Researcher: The target is an RNase H type-1 domain-containing protein from Weissella.

Target sequence: MIFKIYVDAATRGQNGPSSAGVLILTQQQQFQFKRSLPEMNNHLAEFKAMAFALECVANMAQADDTLMLNGDSKIVIDALSKGYAKHFMDELRHINTQLEPYANVIVNWIPEKQNHGAHQLAQQALPPL

Starting antibody Fv: VH: QVQLQQSGPRLVRPSQTLSLTCAISGDIVLFNGVAWSWIRQSPSRGLEWLGRTIYLFSLKNEYAVSVKSRITVNPDTSRNQFTLQLNSVTPEDTALYYCARSHNFVGNLLFRYWGQGTLVTVSS VL: QSALTQPASVSGSPGQSITISCTGTSSDIGDDDFVTWYQQHPDKAPKVLLYYVDRRKSGVSSRFSGSKSGNTASLTISGLQAEDQADYHCSSPAGSDLWVFGGGTKLTVL

A model of the two together, with the target as the first chain:
């Protein structure tokens, strides 16, 4: 089975209250997840959102399924593709541990315009002003 | 499921080129973020990483210092395989040769999938 | 020459615990948490047991555990069983080489 996973984070400013939004599409169903995050750097929130997405899919996918990870964070997508993140190695190692069970993982960078569902979910999970 | 099937000669004469092939099933050789490596094993040196080819938005090859001047690792998309060429071999290159795939996103530092191995003897 | 030092052999009895060491330098094992352990049965390719020092590959028994202190990584096998008889290899990235391995350790179960 193929799981199309869309991930976004929201942070107020570059450092502030944060959230994650996750949209998971299968052939027949759509699953929506969101989570509030502590105050943090916006790039850290992007890594935490990817980790959250993998928590969500872990209850649905089997090791021989295909995960298609889609995100608009250049830093996260580059880190996954290169296996290196200068300032976020702990976060990358955690994500890679979550990915280890799966034989087939595709990582795609997508423009923000193509990530509306995850973006809205992240916005909904931000705490009110 | 990812599987790696090796082929190539088992005897090579000194000064010639050792050429091995690793055919891939259950994956694509230019899969983004995946590294394809050659590793050899001998009683005297144990396991030795030789080099890799990796596609990360562009093709990159990286080689161990000990063989860097003699080695080439190439992907072949038309046959979904990758190759090792080791030039100017000596008896010191006698070993059991493995191809291996790094785990997709465990930093490409983890050899999760291995071929069956090919024992190559370099002698006159 | 191997950049990582392992004992050539270790032995233990069924039900005991054994530990295999892997010693390197501050530029490999001491630098990062990228230590990987492989198990290799006779005439088989190595297979991953542990990665990132102490993370078990999915499907690996909890009898296998790992640790690191300074420049030395350790693999511990508790409740030793006959099928644990194999060669064990450690690896780490190091400097200009993306991968270095230990010389390997033969575990004999008596």
């Amino acid at each position: 089975m193929i799981f199309k996973i869309y991930v976004d984070a929201a942070t107020r400013g570059q450092n502030g209250p944060s959230s994650a939004g996750v949209l998971i599409l299968t052939q027949q169903q759509q699953f929506q997840f969101k989570r509030s995050l502590p105050e943090m750097n916006n790039h850290l929130a992007e890594f935490k959102a990817m980790a959250f997405a993998l928590e969500c899919v872990a209850n649905m996918a089997q090791a021989d399924d295909t995960l298609m990870l889609n995100g608009d964070s250049k830093i996260v997508i580059d880190a996954l593709s290169k296996g290196y993140a200068k300032h976020f190695m702990d976060e990358l190692r955690h994500i890679n541990t979550q990915l280890e069970p799966y034989a087939n993982v595709i990582v795609n960078w997508i423009p923000e315009k193509q990530n509306h569902g995850a973006h809205q979910l992240a916005q909904q999970a931000l705490p009110p002003l | 499921q990812v599987q790696l099937q090796q082929s190539g000669p088992r005897l090579v004469r000194p000064s010639q080129t050792l050429s091995l092939t690793c055919a891939i099933s259950g994956d694509i050789v230019l899969f983004n973020g995946v590294a394809w490596s050659w590793i050899r094993q001998s009683p005297s040196r144990g396991l030795e990483w030789l080099g890799r080819t990796i596609y990360l938005f562009s093709l990159k090859n990286e080689y161990a210092v000990s063989v860097k001047s003699r080695i080439t690792v190439n992907p072949d998309t038309s046959r979904n395989q990758f190759t090792l060429q080791l030039n100017s071999v000596t008896p010191e290159d006698t070993a059991l040769y493995y191809c291996a795939r790094s785990h997709n996103f465990v930093g490409n530092l983890l050899f999760r999938y291995w071929g069956q191995g090919t024992l190559v003897t370099v002698s006159s | 020459q191997s950049a990582l030092t392992q004992p050539a052999s270790v032995s233990g009895s069924p039900g005991q615990s054994i530990t295999i060491s892997c010693t390197g330098t501050s530029s490999d094992i001491g630098d990062d948490d990228f230590v990987t352990w492989y198990q290799q049965h006779p005439d088989k390719a190595p297979k991953v047991l542990l990665y990132y020092v102490d993370r078990r590959k999915s499907g690996v028994s909890s009898r296998f555990s790992g640790s690191k202190s300074g420049n030395t990584a350790s693999l511990t096998i508790s409740g030793l069983q006959a099928e644990d008889q194999a060669d064990y290899h450690c690896s780490s990235p190091a400097g200009s080489d993306l991968w270095v391995f230990g010389g390997g350790t033969k575990l004999t179960v008596l």

Modeller: Every structure and outcome here comes from computational prediction, with nothing measured in a lab.

Researcher: Numbering each chain sequentially, what do light Y to L at position 52 and R to N at 55 do?

Modeller: The design scores far below the start. Light Y52 lay against target R93 and hydrogen-bonded to N96, while light R55 bonded to target T97. The mutant has no reliable placement, so the cost of losing those bonds is only an inference.

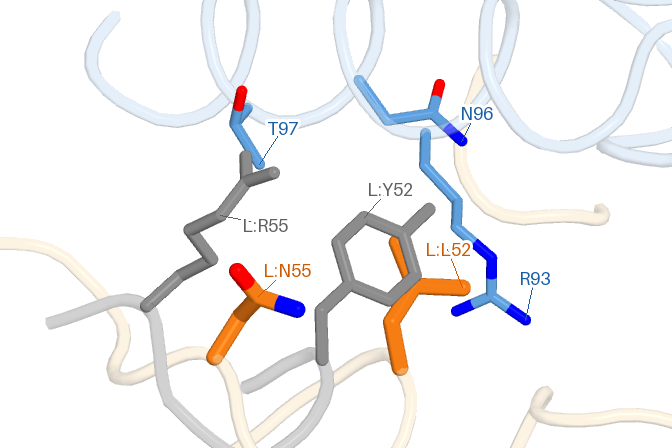
Light Y to L at 52 and R to N at 55, old side chains gray and new orange, with target R93, N96 and T97 in blue. Each close-up shows one of several predicted models, with close polar atoms joined by dashes; some don't hold up in repeat predictions, and the text doesn't count them.

Researcher: What about heavy G to N at position 107 with light K to R at 57?

Modeller: That is predicted to weaken binding. Heavy 107 still only grazes target G83 and N96, and light R57 gains a salt bridge to target E100, so the contacts don't explain the drop.

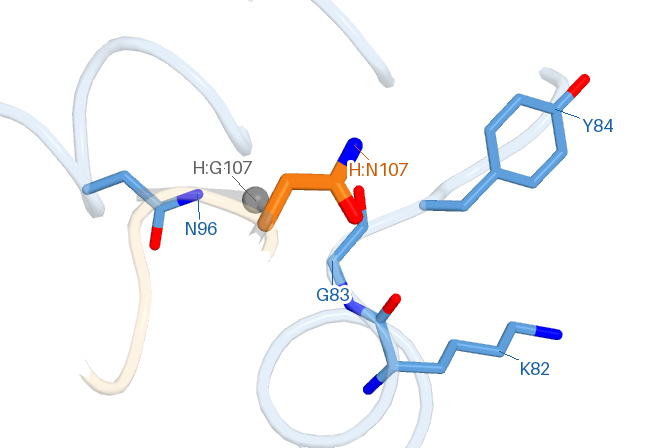
Heavy G to N at 107, with target K82, G83, Y84 and N96.

Researcher: And heavy G to H at position 33 with light Y to N at 51?

Modeller: The pair is predicted to be strongly deleterious. Heavy G33 skimmed target S81, and light Y51, a framework residue, rested on target E100. Crowding or the missing ring could be responsible, but the new complex is too uncertain to tell.

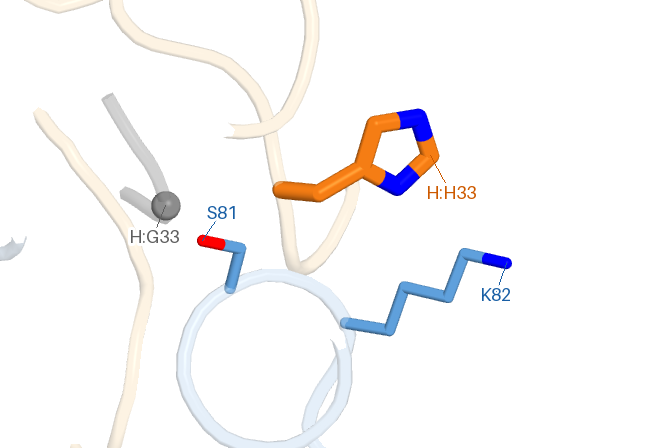
Heavy G to H at 33, with target S81 and K82.

Researcher: Heavy F to N at position 57 and light S to H at 58?

Modeller: These are predicted to be neutral, so the start stays. Light H58 keeps its backbone hydrogen bond to target E100 and its contact with P101, but lacks serine's side-chain bond. Heavy 56 and 57 lose touch with target S81, suggesting those contacts are dispensable.

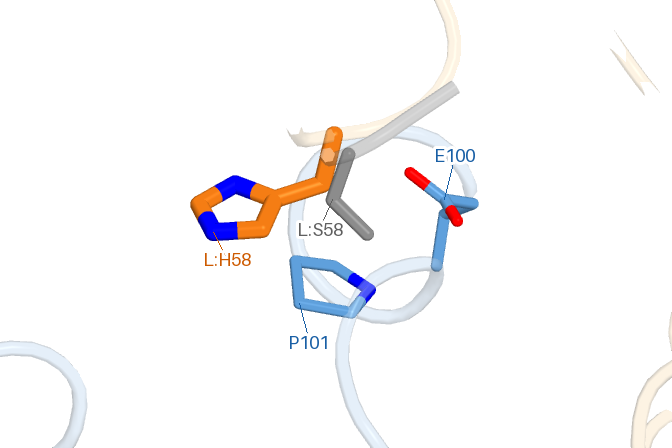
Light S to H at 58, with target E100 and P101.

Researcher: How do heavy H to Y at position 103 and N to L at 104 fare?

Modeller: They score far below the start. The original residues hydrogen-bonded to the target backbone at E100 and V105, respectively. Leucine's side chain cannot do that and tyrosine needs more room, though no dependable pose shows which matters.

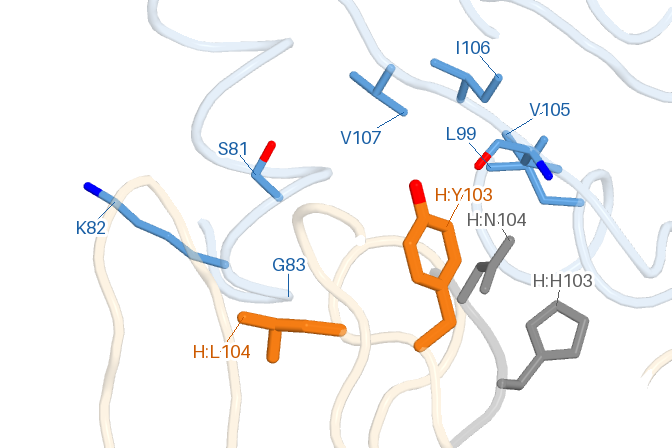
Heavy H to Y at 103 and N to L at 104, overlaid on the earlier pose, with target S81, L99 and V105.

Researcher: Heavy G to R at position 26 with R to L at 112?

Modeller: Binding is predicted to weaken sharply. Heavy G26 only brushed target N104, whereas heavy R112 held target E100 through a salt bridge and a bond to its backbone. Losing that charge is a plausible cause, but the new contacts are uncertain.

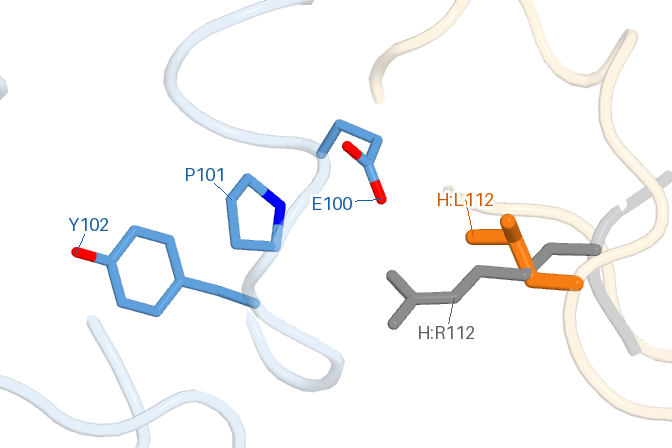
Heavy R to L at 112, with target E100, P101 and Y102.

Researcher: What about heavy G to N at position 33 with light R to E at 55?

Modeller: This scores above the start and becomes the best design so far, carrying both mutations forward. Light E55 rests against target T97 instead of hydrogen-bonding to it, and forms a salt bridge with target R93, which probably prefers an acidic neighbour. Heavy N33 grazes target V105 to V107.

Elsewhere, heavy H103 leaves target E100, heavy N104 switches its bond from target V105 to S81, and heavy R101 and R112 gain bonds to target N104 and P101. Neither mutation can take sole credit.

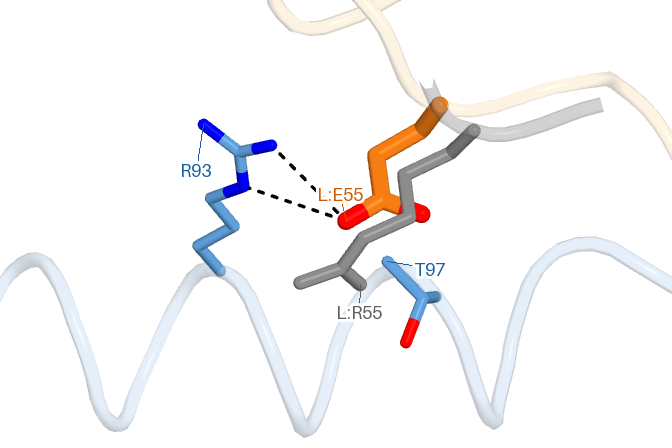
Light R to E at 55, with target R93 and T97.

Researcher: From there, heavy F to I at position 105 and light Y to T at 51?

Modeller: That scores far below the best design so far. Heavy F105 nestled among target L80, L99, V105 and V107, and light Y51 covered target T97 and E100. Smaller, branched side chains may fill these spaces poorly, although the mutant cannot be placed reliably.

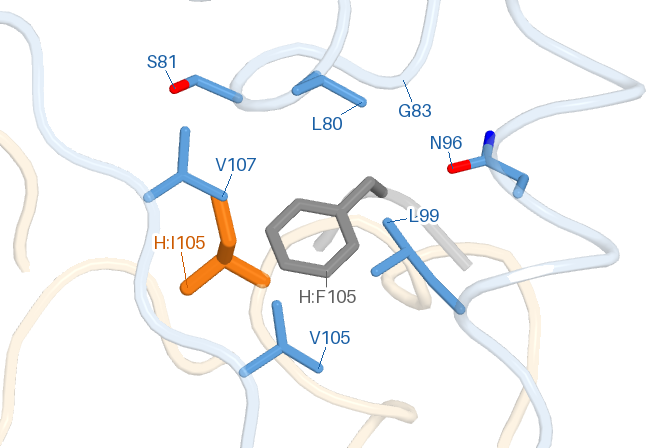
Heavy F to I at 105, overlaid on the earlier pose, with target L80, L99, V105 and V107.

Researcher: Heavy N to I at position 33 with light Y to Q at 52?

Modeller: The predicted effect is strongly deleterious. Yet heavy I33 settles against target S81 and V107, and light Q52, like tyrosine, bonds to target R93 and N96. The newly gained bonds from heavy R101, N104 and R112 disappear while others form, so the contacts explain this only partly.

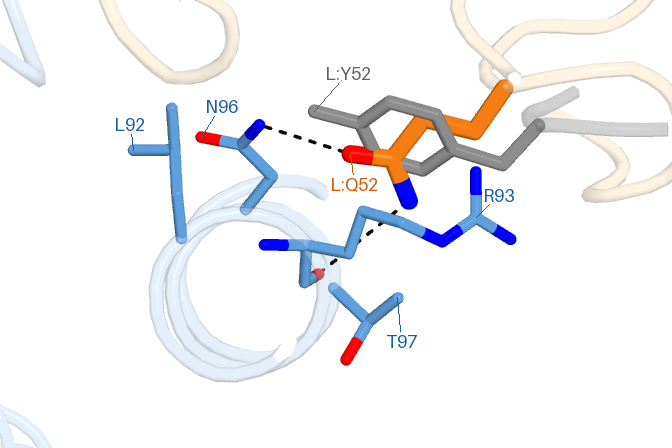
Light Y to Q at 52, with target R93 and N96.

Researcher: And heavy H to I at position 103 with light Y to F at 52?

Modeller: They are predicted to weaken binding greatly. Heavy H103 bonded to the backbone of target A103, and light Y52 to target R93 and N96. Both replacements remove polar groups, which may matter, but no trustworthy pose emerges.

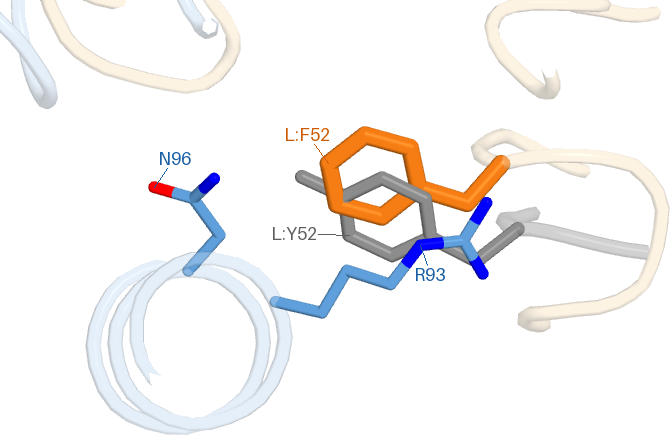
Light Y to F at 52, with target R93 and N96.

Researcher: Heavy R to S at position 112 and light Y to N at 52?

Modeller: This also scores far below the best design so far. Heavy R112 reached the target backbone from E100 to Y102, and light Y52 lay across target R93 and N96. The replacements may be too short, though their placement is unresolved.

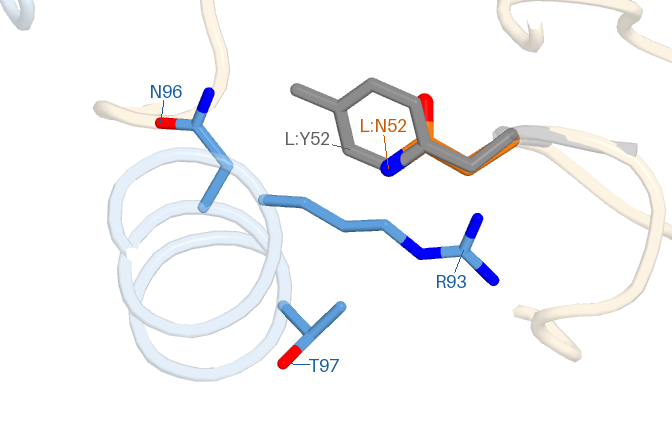
Light Y to N at 52, overlaid on the earlier pose, with target R93, N96 and T97.

Researcher: What happens with heavy N to W at position 104 and R to L at 112?

Modeller: The combination is predicted to be deleterious. Heavy 104 trades its bond to the backbone of target S81 for contact with L99 and V105, while heavy L112 has no lasting partner. The pose shifts, and heavy F105 leaves its hydrophobic patch, perhaps displaced by the tryptophan.

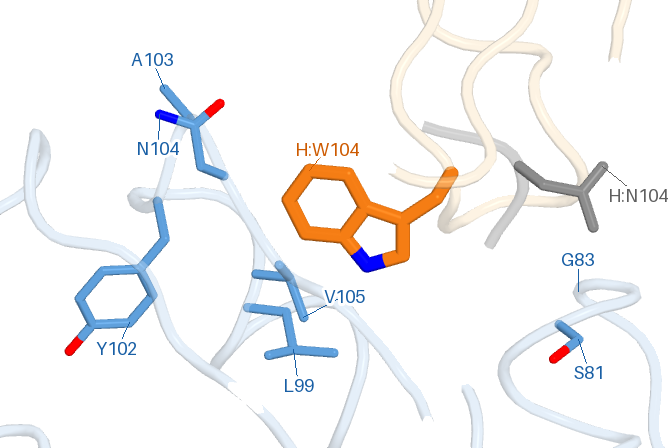
Heavy N to W at 104, with target S81, L99 and V105.

Researcher: Heavy N to P at position 108 with R to K at 112?

Modeller: These are predicted to strengthen binding, and both are kept. Heavy K112 bonds to the backbone of target E100 and forms a salt bridge with it, where arginine had been making only backbone bonds. Heavy 108 gives up a faint contact with target K82, and heavy F105 loses target V107. Charge pairing or a proline-stiffened loop might help, but their effects aren't separated.

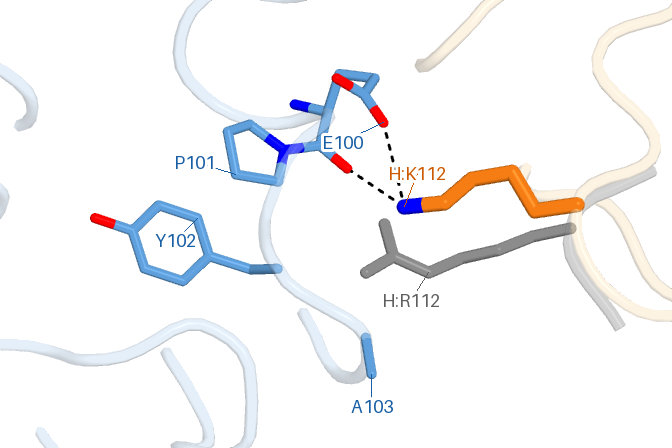
Heavy R to K at 112, with target E100 through A103.

Researcher: And heavy L to M at position 110 with light F to Y at 34?

Modeller: It scores below the best design so far. Heavy 110 still skims target E100, and light 34 still leans on target M89. The cost may be indirect, since heavy H103 loses its bond to target A103 and light S58 loses contact with target P101.

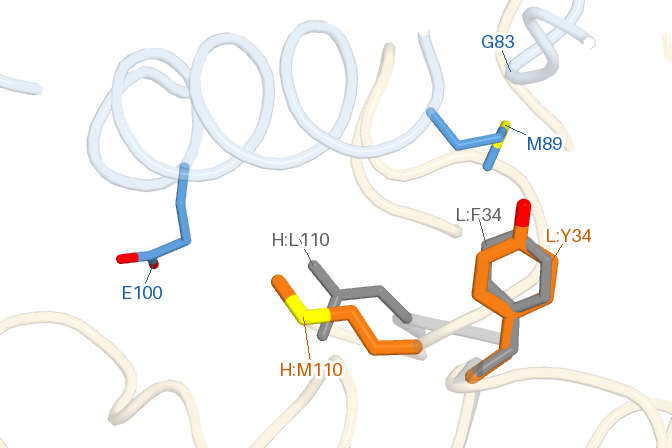
Light F to Y at 34 and heavy L to M at 110, with target G83, M89 and E100.

Researcher: Which design is best overall?

Modeller: The one carrying heavy N33, P108 and K112 with light E55. It scores far above the start, with a confidently predicted interface.

Final sequence: VH: QVQLQQSGPRLVRPSQTLSLTCAISGDIVLFNNVAWSWIRQSPSRGLEWLGRTIYLFSLKNEYAVSVKSRITVNPDTSRNQFTLQLNSVTPEDTALYYCARSHNFVGPLLFKYWGQGTLVTVSS VL: QSALTQPASVSGSPGQSITISCTGTSSDIGDDDFVTWYQQHPDKAPKVLLYYVDERKSGVSSRFSGSKSGNTASLTISGLQAEDQADYHCSSPAGSDLWVFGGGTKLTVL

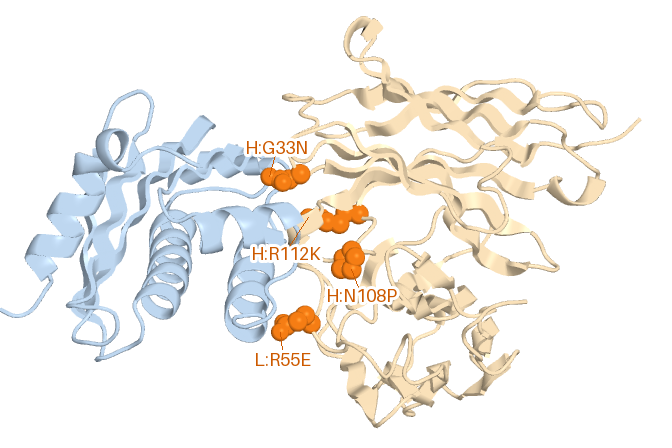
The final complex, target pale blue and binder pale orange, with mutated side chains as orange spheres.

Researcher: What does this target want from a binder?

Modeller: The predictions favor complementary charges along the target helix: glutamate at light 55 for target R93, and lysine at heavy 112 for target E100. They also favor aromatic rings, with heavy F105 against target L80, L99 and V105, light Y51 over target T97 and E100, and light Y52 across target R93 and N96. Polar heavy H103 and N104 supply hydrogen bonds to the target backbone at A103, S81 and K82.

Because the mutations come in pairs, each preference is an inference. Still, the predictions argue against replacing those rings, putting hydrophobic side chains at heavy 103 or 104, or removing the positive charge at heavy 112.